Substitutions in a minibinder against arsenate reductase

The target is an arsenate reductase from Bacteroidota, possibly a single domain of the full protein. Its binding site spans helices and loops and is rich in arginine and lysine, with a methionine and several small polar residues among them.

Target sequence: MKFFTLPTCKTCQRIDADLQPAACGAEIRDIKASGVKAEEVDAMKAHAGSYEALFSRRAMKFRSMGLADMDLGEQDYRRLIIEEYTFLKRPVLLTDDGVFAGSAKASVEGARAALKG

Starting binder, 72 residues: QHHKSAGELRRMRKDKKQLKIALREYYGDDPEWTEEVIQNLKVQVDNMDNEKDLLTVLNFYLGEVAKQRAAQ

In silico complex, binder last:
Amino acid sequence: MKFFTLPTCKTCQRIDADLQPAACGAEIRDIKASGVKAEEVDAMKAHAGSYEALFSRRAMKFRSMGLADMDLGEQDYRRLIIEEYTFLKRPVLLTDDGVFAGSAKASVEGARAALKG
Amino acid sequence: QHHKSAGELRRMRKDKKQLKIALREYYGDDPEWTEEVIQNLKVQVDNMDNEKDLLTVLNFYLGEVAKQRAAQ
Repeated sequence: MKFFTLPTCKTCQRIDADLQPAACGAEIRDIKASGVKAEEVDAMKAHAGSYEALFSRRAMKFRSMGLADMDLGEQDYRRLIIEEYTFLKRPVLLTDDGVFAGSAKASVEGARAALKG
Repeated sequence: QHHKSAGELRRMRKDKKQLKIALREYYGDDPEWTEEVIQNLKVQVDNMDNEKDLLTVLNFYLGEVAKQRAAQ
């Protein structure tokens, strides 16, 4: 299982400290350092049901790139996440059986349960 | 891979400071933009490594802030 995070991000730091994913055997992926590979985003989408579910509209480049005014489709969301890591909701736990993206309570609790399994 | 000069780093630091100010003013008192969300934006700014990209984003938000002020 892989835990995609941004080490400088306060939200990610809090969730990392809470869930201890490395101690649970997860591979830690710094998304600024390595980005996210196409095959990894595709694996996340397979569990999430869409690339849009993984996409963060809170990224500052969402507005500055004019994306709020575009009719974005699934292949646009996929391309944007691969090209620019700030568009991926964070953190993300990806397992063989599921994906848990972002900081919402349900996502964090789902990730906690998956790390115990 | 891109080597940054001392001058480029200094200019980027100044531009990052201005962008953080612009972002905070742009989002203002929007209740959906909590302090944690704002801090996460500041991290995105600090992590920018390309000066041209940073200037593009900065000029966009400076323009948006100017439009907001004119509409008040």

At the start, binder helix 2 runs past target Thr8, Cys9, Thr11, Arg14, Lys32 and Arg58, while helix 3 meets target Lys61, Arg63 and Ser64. Side chains from all three binder helices gather around target Met60. All structures and outcomes here are model predictions, and none has been checked by experiment. Each step modifies the best design so far, called the reference.

1. Asn47Trp replaces a helix 2 residue that hydrogen-bonds to target Thr8 and rests against Lys32. The variant ranks far lower, and the starting design remains the reference. No reliable binding arrangement emerges, perhaps because the bulky indole cannot reproduce the small amide's hydrogen bond.

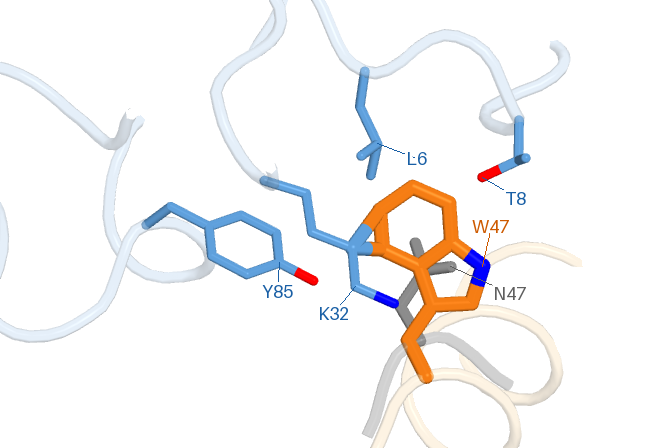
Asn47Trp, with the old side chain in gray, the new one in orange, and target Leu6, Thr8, Lys32 and Tyr85 in blue. In every panel, a dashed line is a polar contact in that particular model; some don't hold up in repeat predictions, and the text doesn't count them.

2. Val37Gln changes a helix 2 side chain that lies against target Arg58. Predicted affinity rises sharply, and the variant becomes the reference. Gln37 hydrogen-bonds to Arg58, which suggests that a longer side chain with an acceptor oxygen suits the arginine better than a purely nonpolar one.

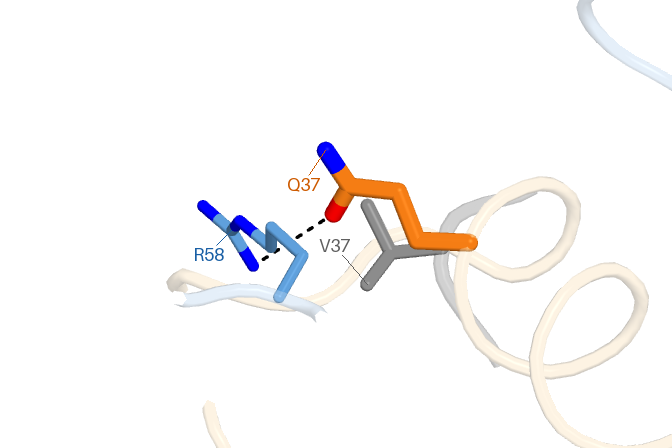
Val37Gln beside target Arg58.

3. Leu23Met and Val43Ser come together. Leu23, in helix 1, only grazes target Met60, while Val43, in helix 2, contacts target Thr8 and Cys9. The pair ranks higher and is carried forward. Met23 remains a marginal contact, but Ser43 hydrogen-bonds to both the backbone and side chain of Thr8. Binder Val45 and Val57 lose touch with Met60, and Val57 also with target Lys61. The new bonds may outweigh those losses, though this step cannot separate the substitutions.

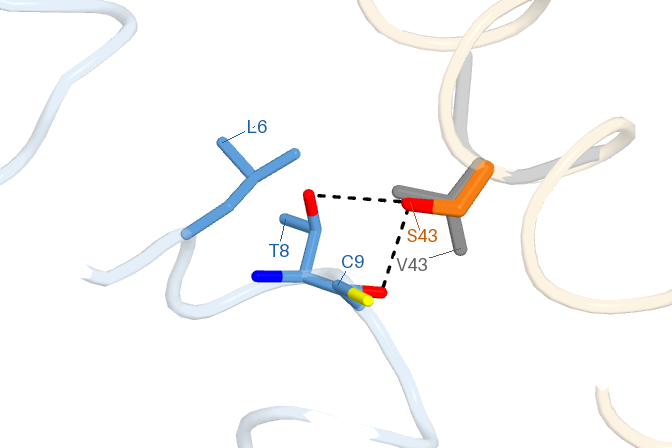
Val43Ser with target Leu6, Thr8 and Cys9.

4. Met48Ile alters a loop residue touching target Met60, and Asp53Tyr replaces the helix 3 salt-bridge partner of target Lys61. The predicted effect is strongly negative, so neither is kept. The binder cannot be placed with confidence. Loss of the charge pair, a poor fit of the branched isoleucine, or both could be responsible.

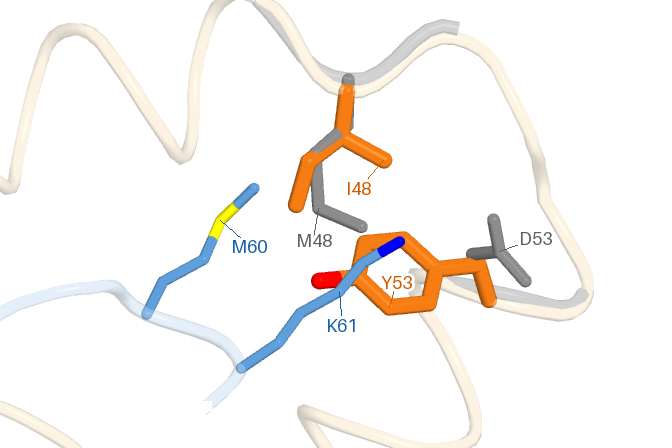
Asp53Tyr and Met48Ile laid onto the reference pose, near target Met60 and Lys61.

5. Ser43Val restores the starting residue in place of the serine that hydrogen-bonds to target Thr8. Predicted affinity falls steeply, and Ser43 stays. Valine touches Thr8 and Cys9 without those bonds. Elsewhere, binder Met23 settles against target Met60, and a salt bridge that the reference makes between binder Glu64 and target Arg63 disappears. Because only position 43 changes, the result supports the serine hydroxyl as the likely source of the gain in step 3.

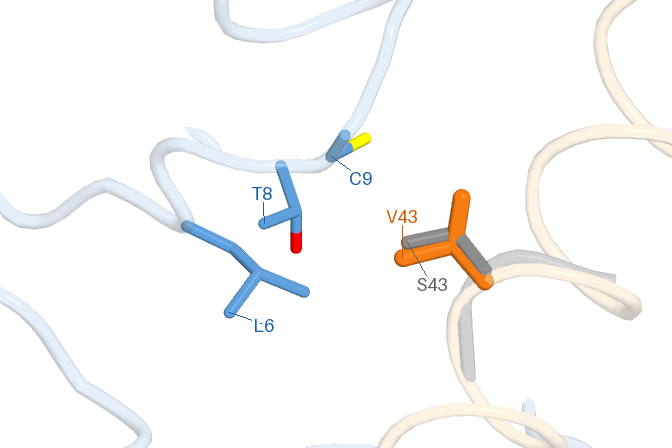
Ser43Val with target Leu6, Thr8 and Cys9.

6. Glu64Gln neutralizes the helix 3 residue that forms a salt bridge with target Arg63. This variant ranks far below the reference and is set aside. Gln64 finds no lasting partner, and binder Tyr26 also loses its hydrogen bond and packing with Arg63. Since glutamine is nearly the same shape as glutamate, the charge probably matters, perhaps by holding the arginine where Tyr26 can reach it.

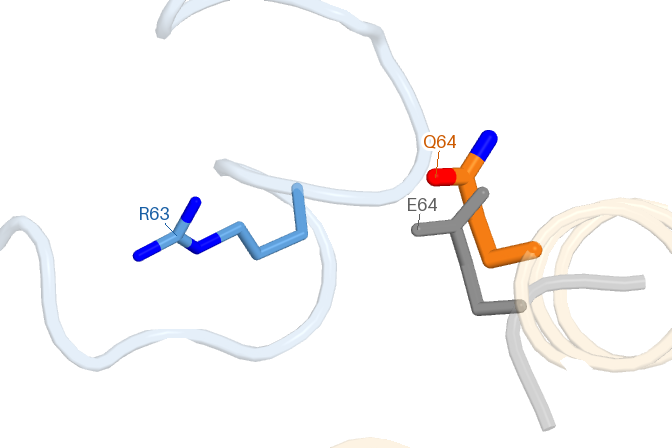
Glu64Gln beside target Arg63.

7. Tyr26Arg and Phe60Asp exchange two aromatic residues for charged ones. Tyr26, in helix 1, touches and hydrogen-bonds to target Arg63, while Phe60, in helix 3, lies against Arg63 and Ser64. Together they have a large negative predicted effect and are dropped. The modelled complex is uncertain. Repulsion between arginines and loss of aromatic packing are both plausible causes.

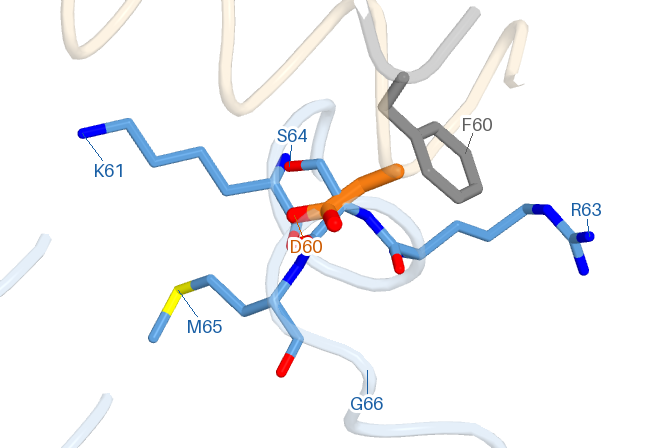
Phe60Asp laid onto the reference pose, with target Lys61, Arg63, Ser64, Met65 and Gly66.

8. Glu36Ser and Asn47Leu both lie in helix 2. Glu36 hydrogen-bonds to target Thr11 and pairs with Arg14; Asn47 hydrogen-bonds to target Thr8 and, through its own backbone, to Lys32. The variant ranks much lower, leaving the reference unchanged. No dependable pose is found. Serine lacks the charge and leucine the polar side chain, so either could contribute.

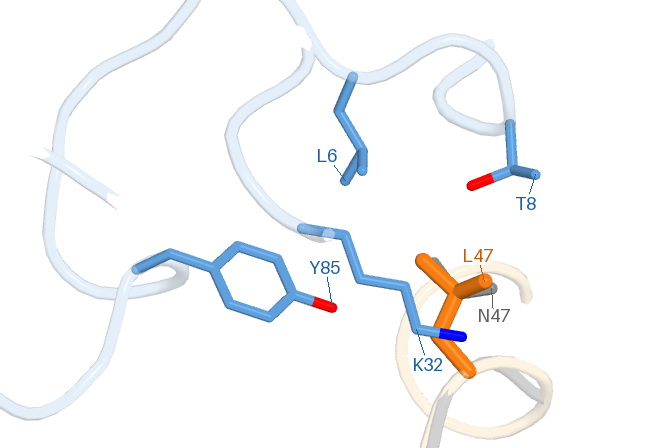
Asn47Leu laid onto the reference pose, among target Leu6, Thr8, Lys32 and Tyr85.

9. Asn47Tyr puts a phenol ring where the asparagine meets target Thr8 and Lys32. Predicted affinity falls markedly, and asparagine is retained. The binder's position is unresolved. Tyrosine can form hydrogen bonds, but its hydroxyl probably sits too far from the backbone to stand in for the short amide.

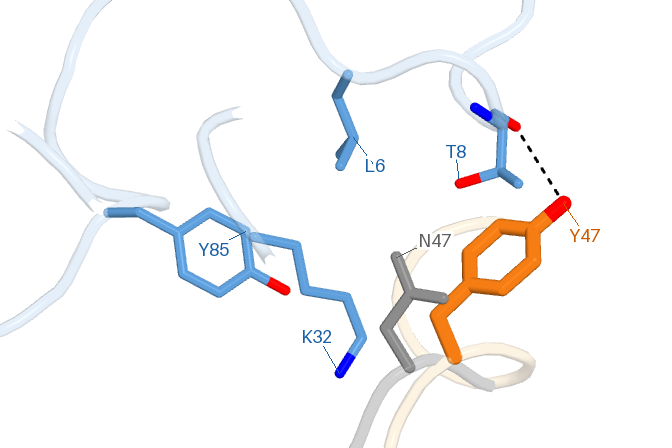
Asn47Tyr among target Leu6, Thr8, Lys32 and Tyr85.

10. Trp33Gln changes a loop residue that leans on target Arg58. The result ranks far lower and is not kept. Gln33 makes no persistent target contact, and both the backbone hydrogen bond from binder Glu32 to Arg58 and the salt bridge from binder Glu64 to target Arg63 are lost, although Met23 gains contact with target Met60. The broad indole may support the arginine and steady the binder's loop.

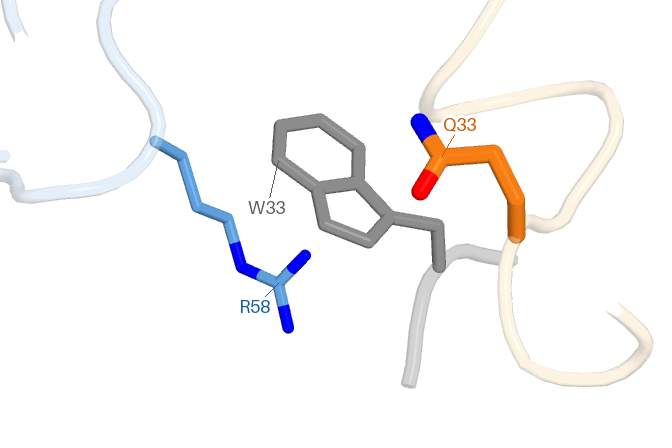
Trp33Gln beside target Arg58.

11. Asp53Lys reverses the charge of the helix 3 residue paired with target Lys61. The predicted effect is strongly negative, and Asp53 remains. No trustworthy complex is obtained. Lysine facing lysine would turn attraction into repulsion, and a need for the acid here would also fit step 4.

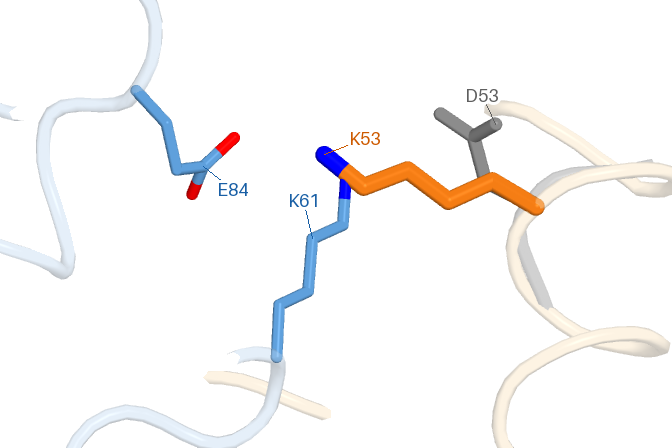
Asp53Lys laid onto the reference pose, near target Lys61 and Glu84.

12. Glu36Asn and Gln44Val are combined in helix 2. Glu36 engages target Thr11 and Arg14, while Gln44 hydrogen-bonds to the backbone of target Met60 and contacts Met60 and Thr86. Predicted affinity falls far below that of the reference, so both are discarded. The binding geometry is unclear. Asparagine gives up a charge and valine a polar group, but their separate costs are unknown.

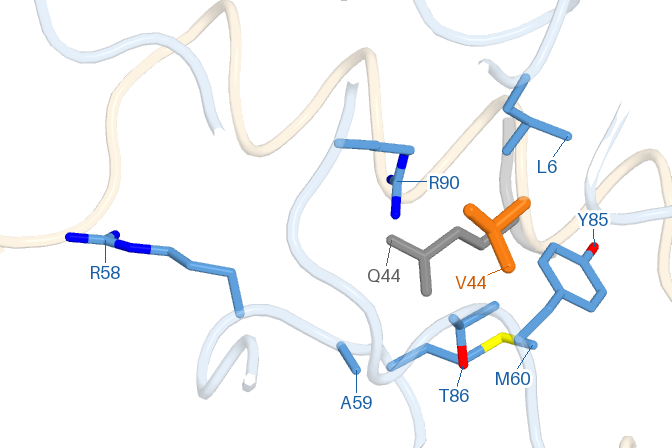
Gln44Val laid onto the reference pose, with target residues including Met60, Thr86 and Arg90.

13. Glu64Asp keeps the negative charge facing target Arg63 but shortens the side chain by one carbon. It ranks much lower, and glutamate stays. The binder has no well-defined placement. Taken with step 6, this suggests that the salt bridge needs reach as well as charge, though aspartate's weaker preference for helices may also contribute.

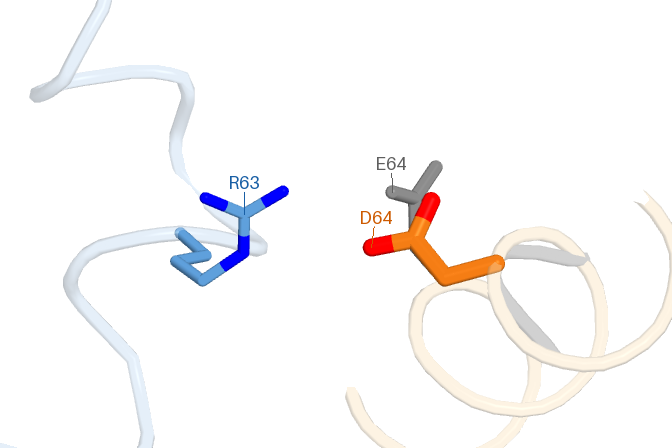
Glu64Asp laid onto the reference pose, beside target Arg63.

14. Gln44Met puts a thioether in place of the amide that bonds to the target Met60 backbone and sits against Thr86. Predicted affinity falls sharply, and the reference holds. The prediction settles on no reliable pose. Methionine is similar in length to glutamine, so this position appears to need polarity.

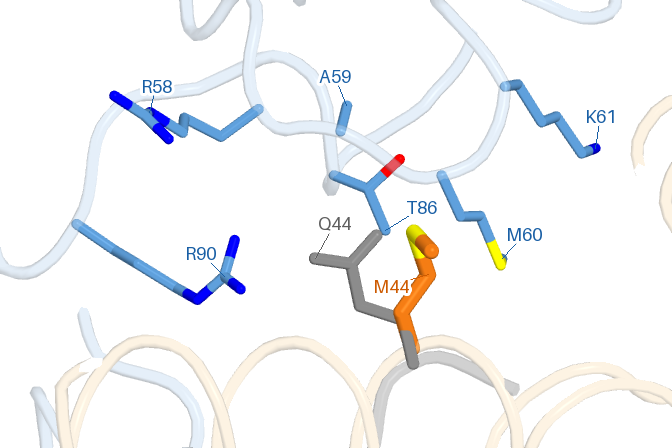
Gln44Met with target residues including Met60, Thr86 and Arg90.

15. Glu32Thr alters a loop residue whose backbone hydrogen-bonds to target Arg58. The ranking is essentially unchanged, and the reference keeps Glu32. Thr32 makes the same bond, which probably explains the tolerance, since either residue supplies the same main-chain atoms.

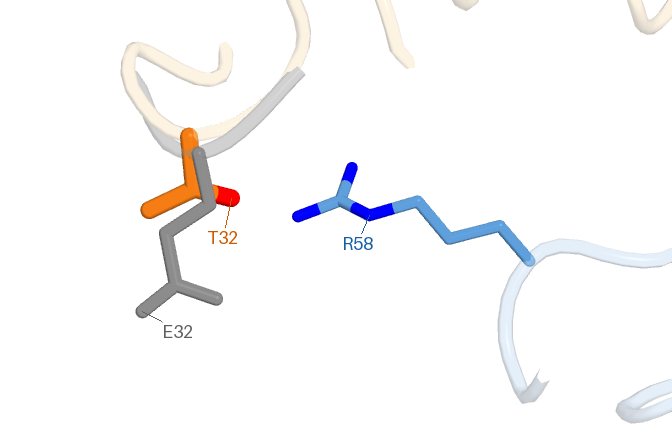
Glu32Thr beside target Arg58.

16. Phe60Leu places a smaller hydrophobic residue where the helix 3 ring meets target Arg63 and Ser64. The predicted effect is large and negative, so Phe60 is retained. No convincing docked arrangement results. Together with step 7, this suggests that a flat ring offers the arginine a surface that hydrophobicity alone cannot replace.

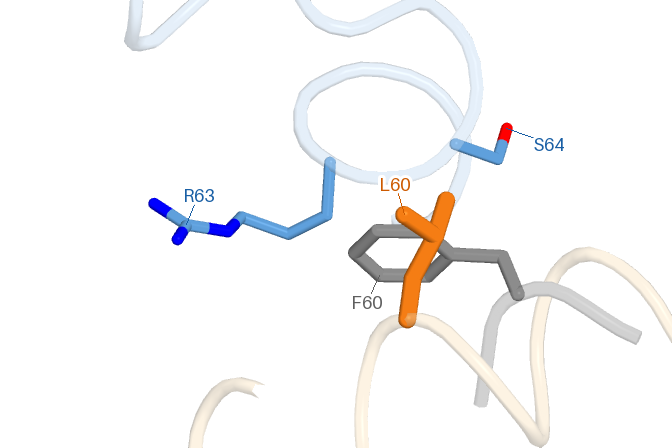
Phe60Leu with target Arg63 and Ser64.

17. Asn47His introduces a small polar ring at the position that hydrogen-bonds to target Thr8 and Lys32. The variant ranks far lower and is set aside. His47 keeps the backbone bond to Lys32 but merely touches Thr8. Binder Tyr26 loses its hold on target Arg63, and Gln44 its bond to the target Met60 backbone, while Met23 gains contact with Met60. Every replacement tried at position 47 is consistent with a need for asparagine's particular size and bonding geometry.

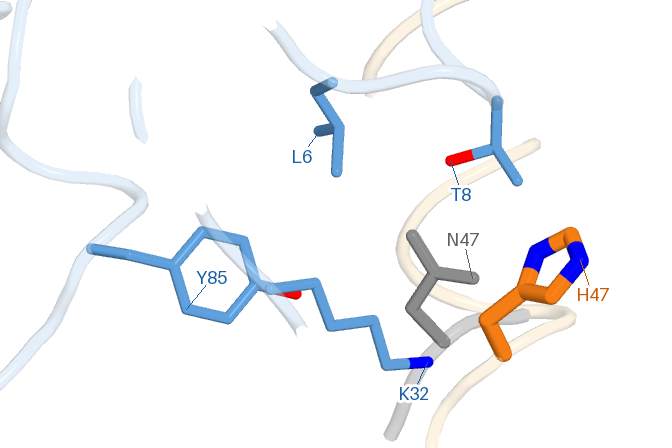
Asn47His among target Leu6, Thr8, Lys32 and Tyr85.

18. Gln44Asp puts a shorter, acidic side chain where glutamine bonds to the target Met60 backbone and touches Met60 and Thr86. Predicted affinity rises, and the variant becomes the reference. Asp44 gives up the backbone bond, stays against both residues and forms a salt bridge with target Arg90. That charge pair probably more than repays the lost bond, a compensation unavailable to methionine or valine.

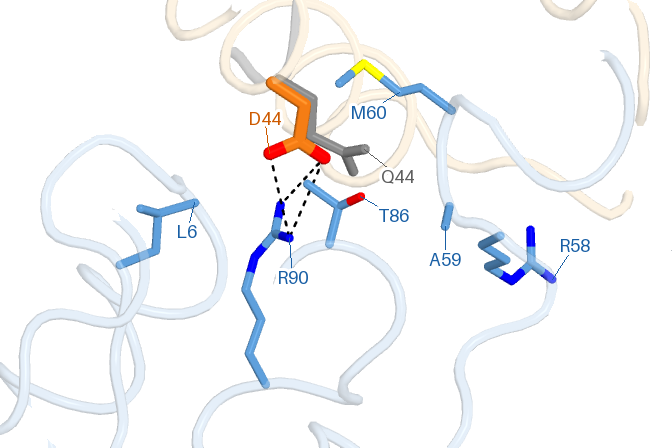
Gln44Asp with target residues including Met60, Thr86 and Arg90.

The best design overall is the step 18 variant, which carries Leu23Met, Val37Gln, Val43Ser and Gln44Asp. It ranks far higher than the start, and its interface is predicted with confidence.

Final sequence: QHHKSAGELRRMRKDKKQLKIAMREYYGDDPEWTEEQIQNLKSDVDNMDNEKDLLTVLNFYLGEVAKQRAAQ

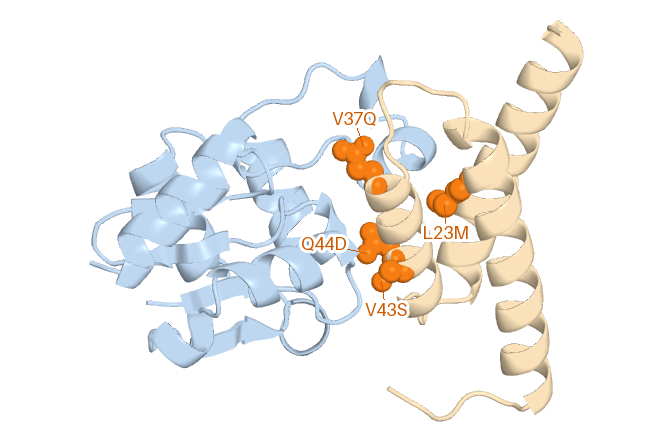
The whole final complex, with the target in pale blue, the binder in pale orange and side chains that differ from the start as orange spheres.

Against this positively charged site, the predictions favor well-placed acids: binder Glu36 facing target Arg14, Asp44 facing Arg90, Asp53 facing Lys61 and Glu64 facing Arg63. Length appears to matter along with charge at position 64. The case for Glu36 is less direct, because it changes only alongside other residues.

Along helix 2, they favor hydrogen-bonding side chains, with Gln37 for target Arg58 and the compact Ser43 and Asn47 for target Thr8. Aromatic rings are preferred beside the arginines, with binder Trp33 against Arg58 and Phe60, probably joined by Tyr26, against Arg63. In the final model, binder Asn40 also bonds to target Lys10 and Thr11, and binder Met23, Leu41 and Met48 surround target Met60, although no step isolates their contributions. Position 32 binds through its backbone and tolerates threonine.

The predictions argue against rings at position 47, nonpolar side chains at 37, 43 or 44, removal of the aromatics at 33 or 60, a positive charge at 53, and a neutral or shortened side chain at 64.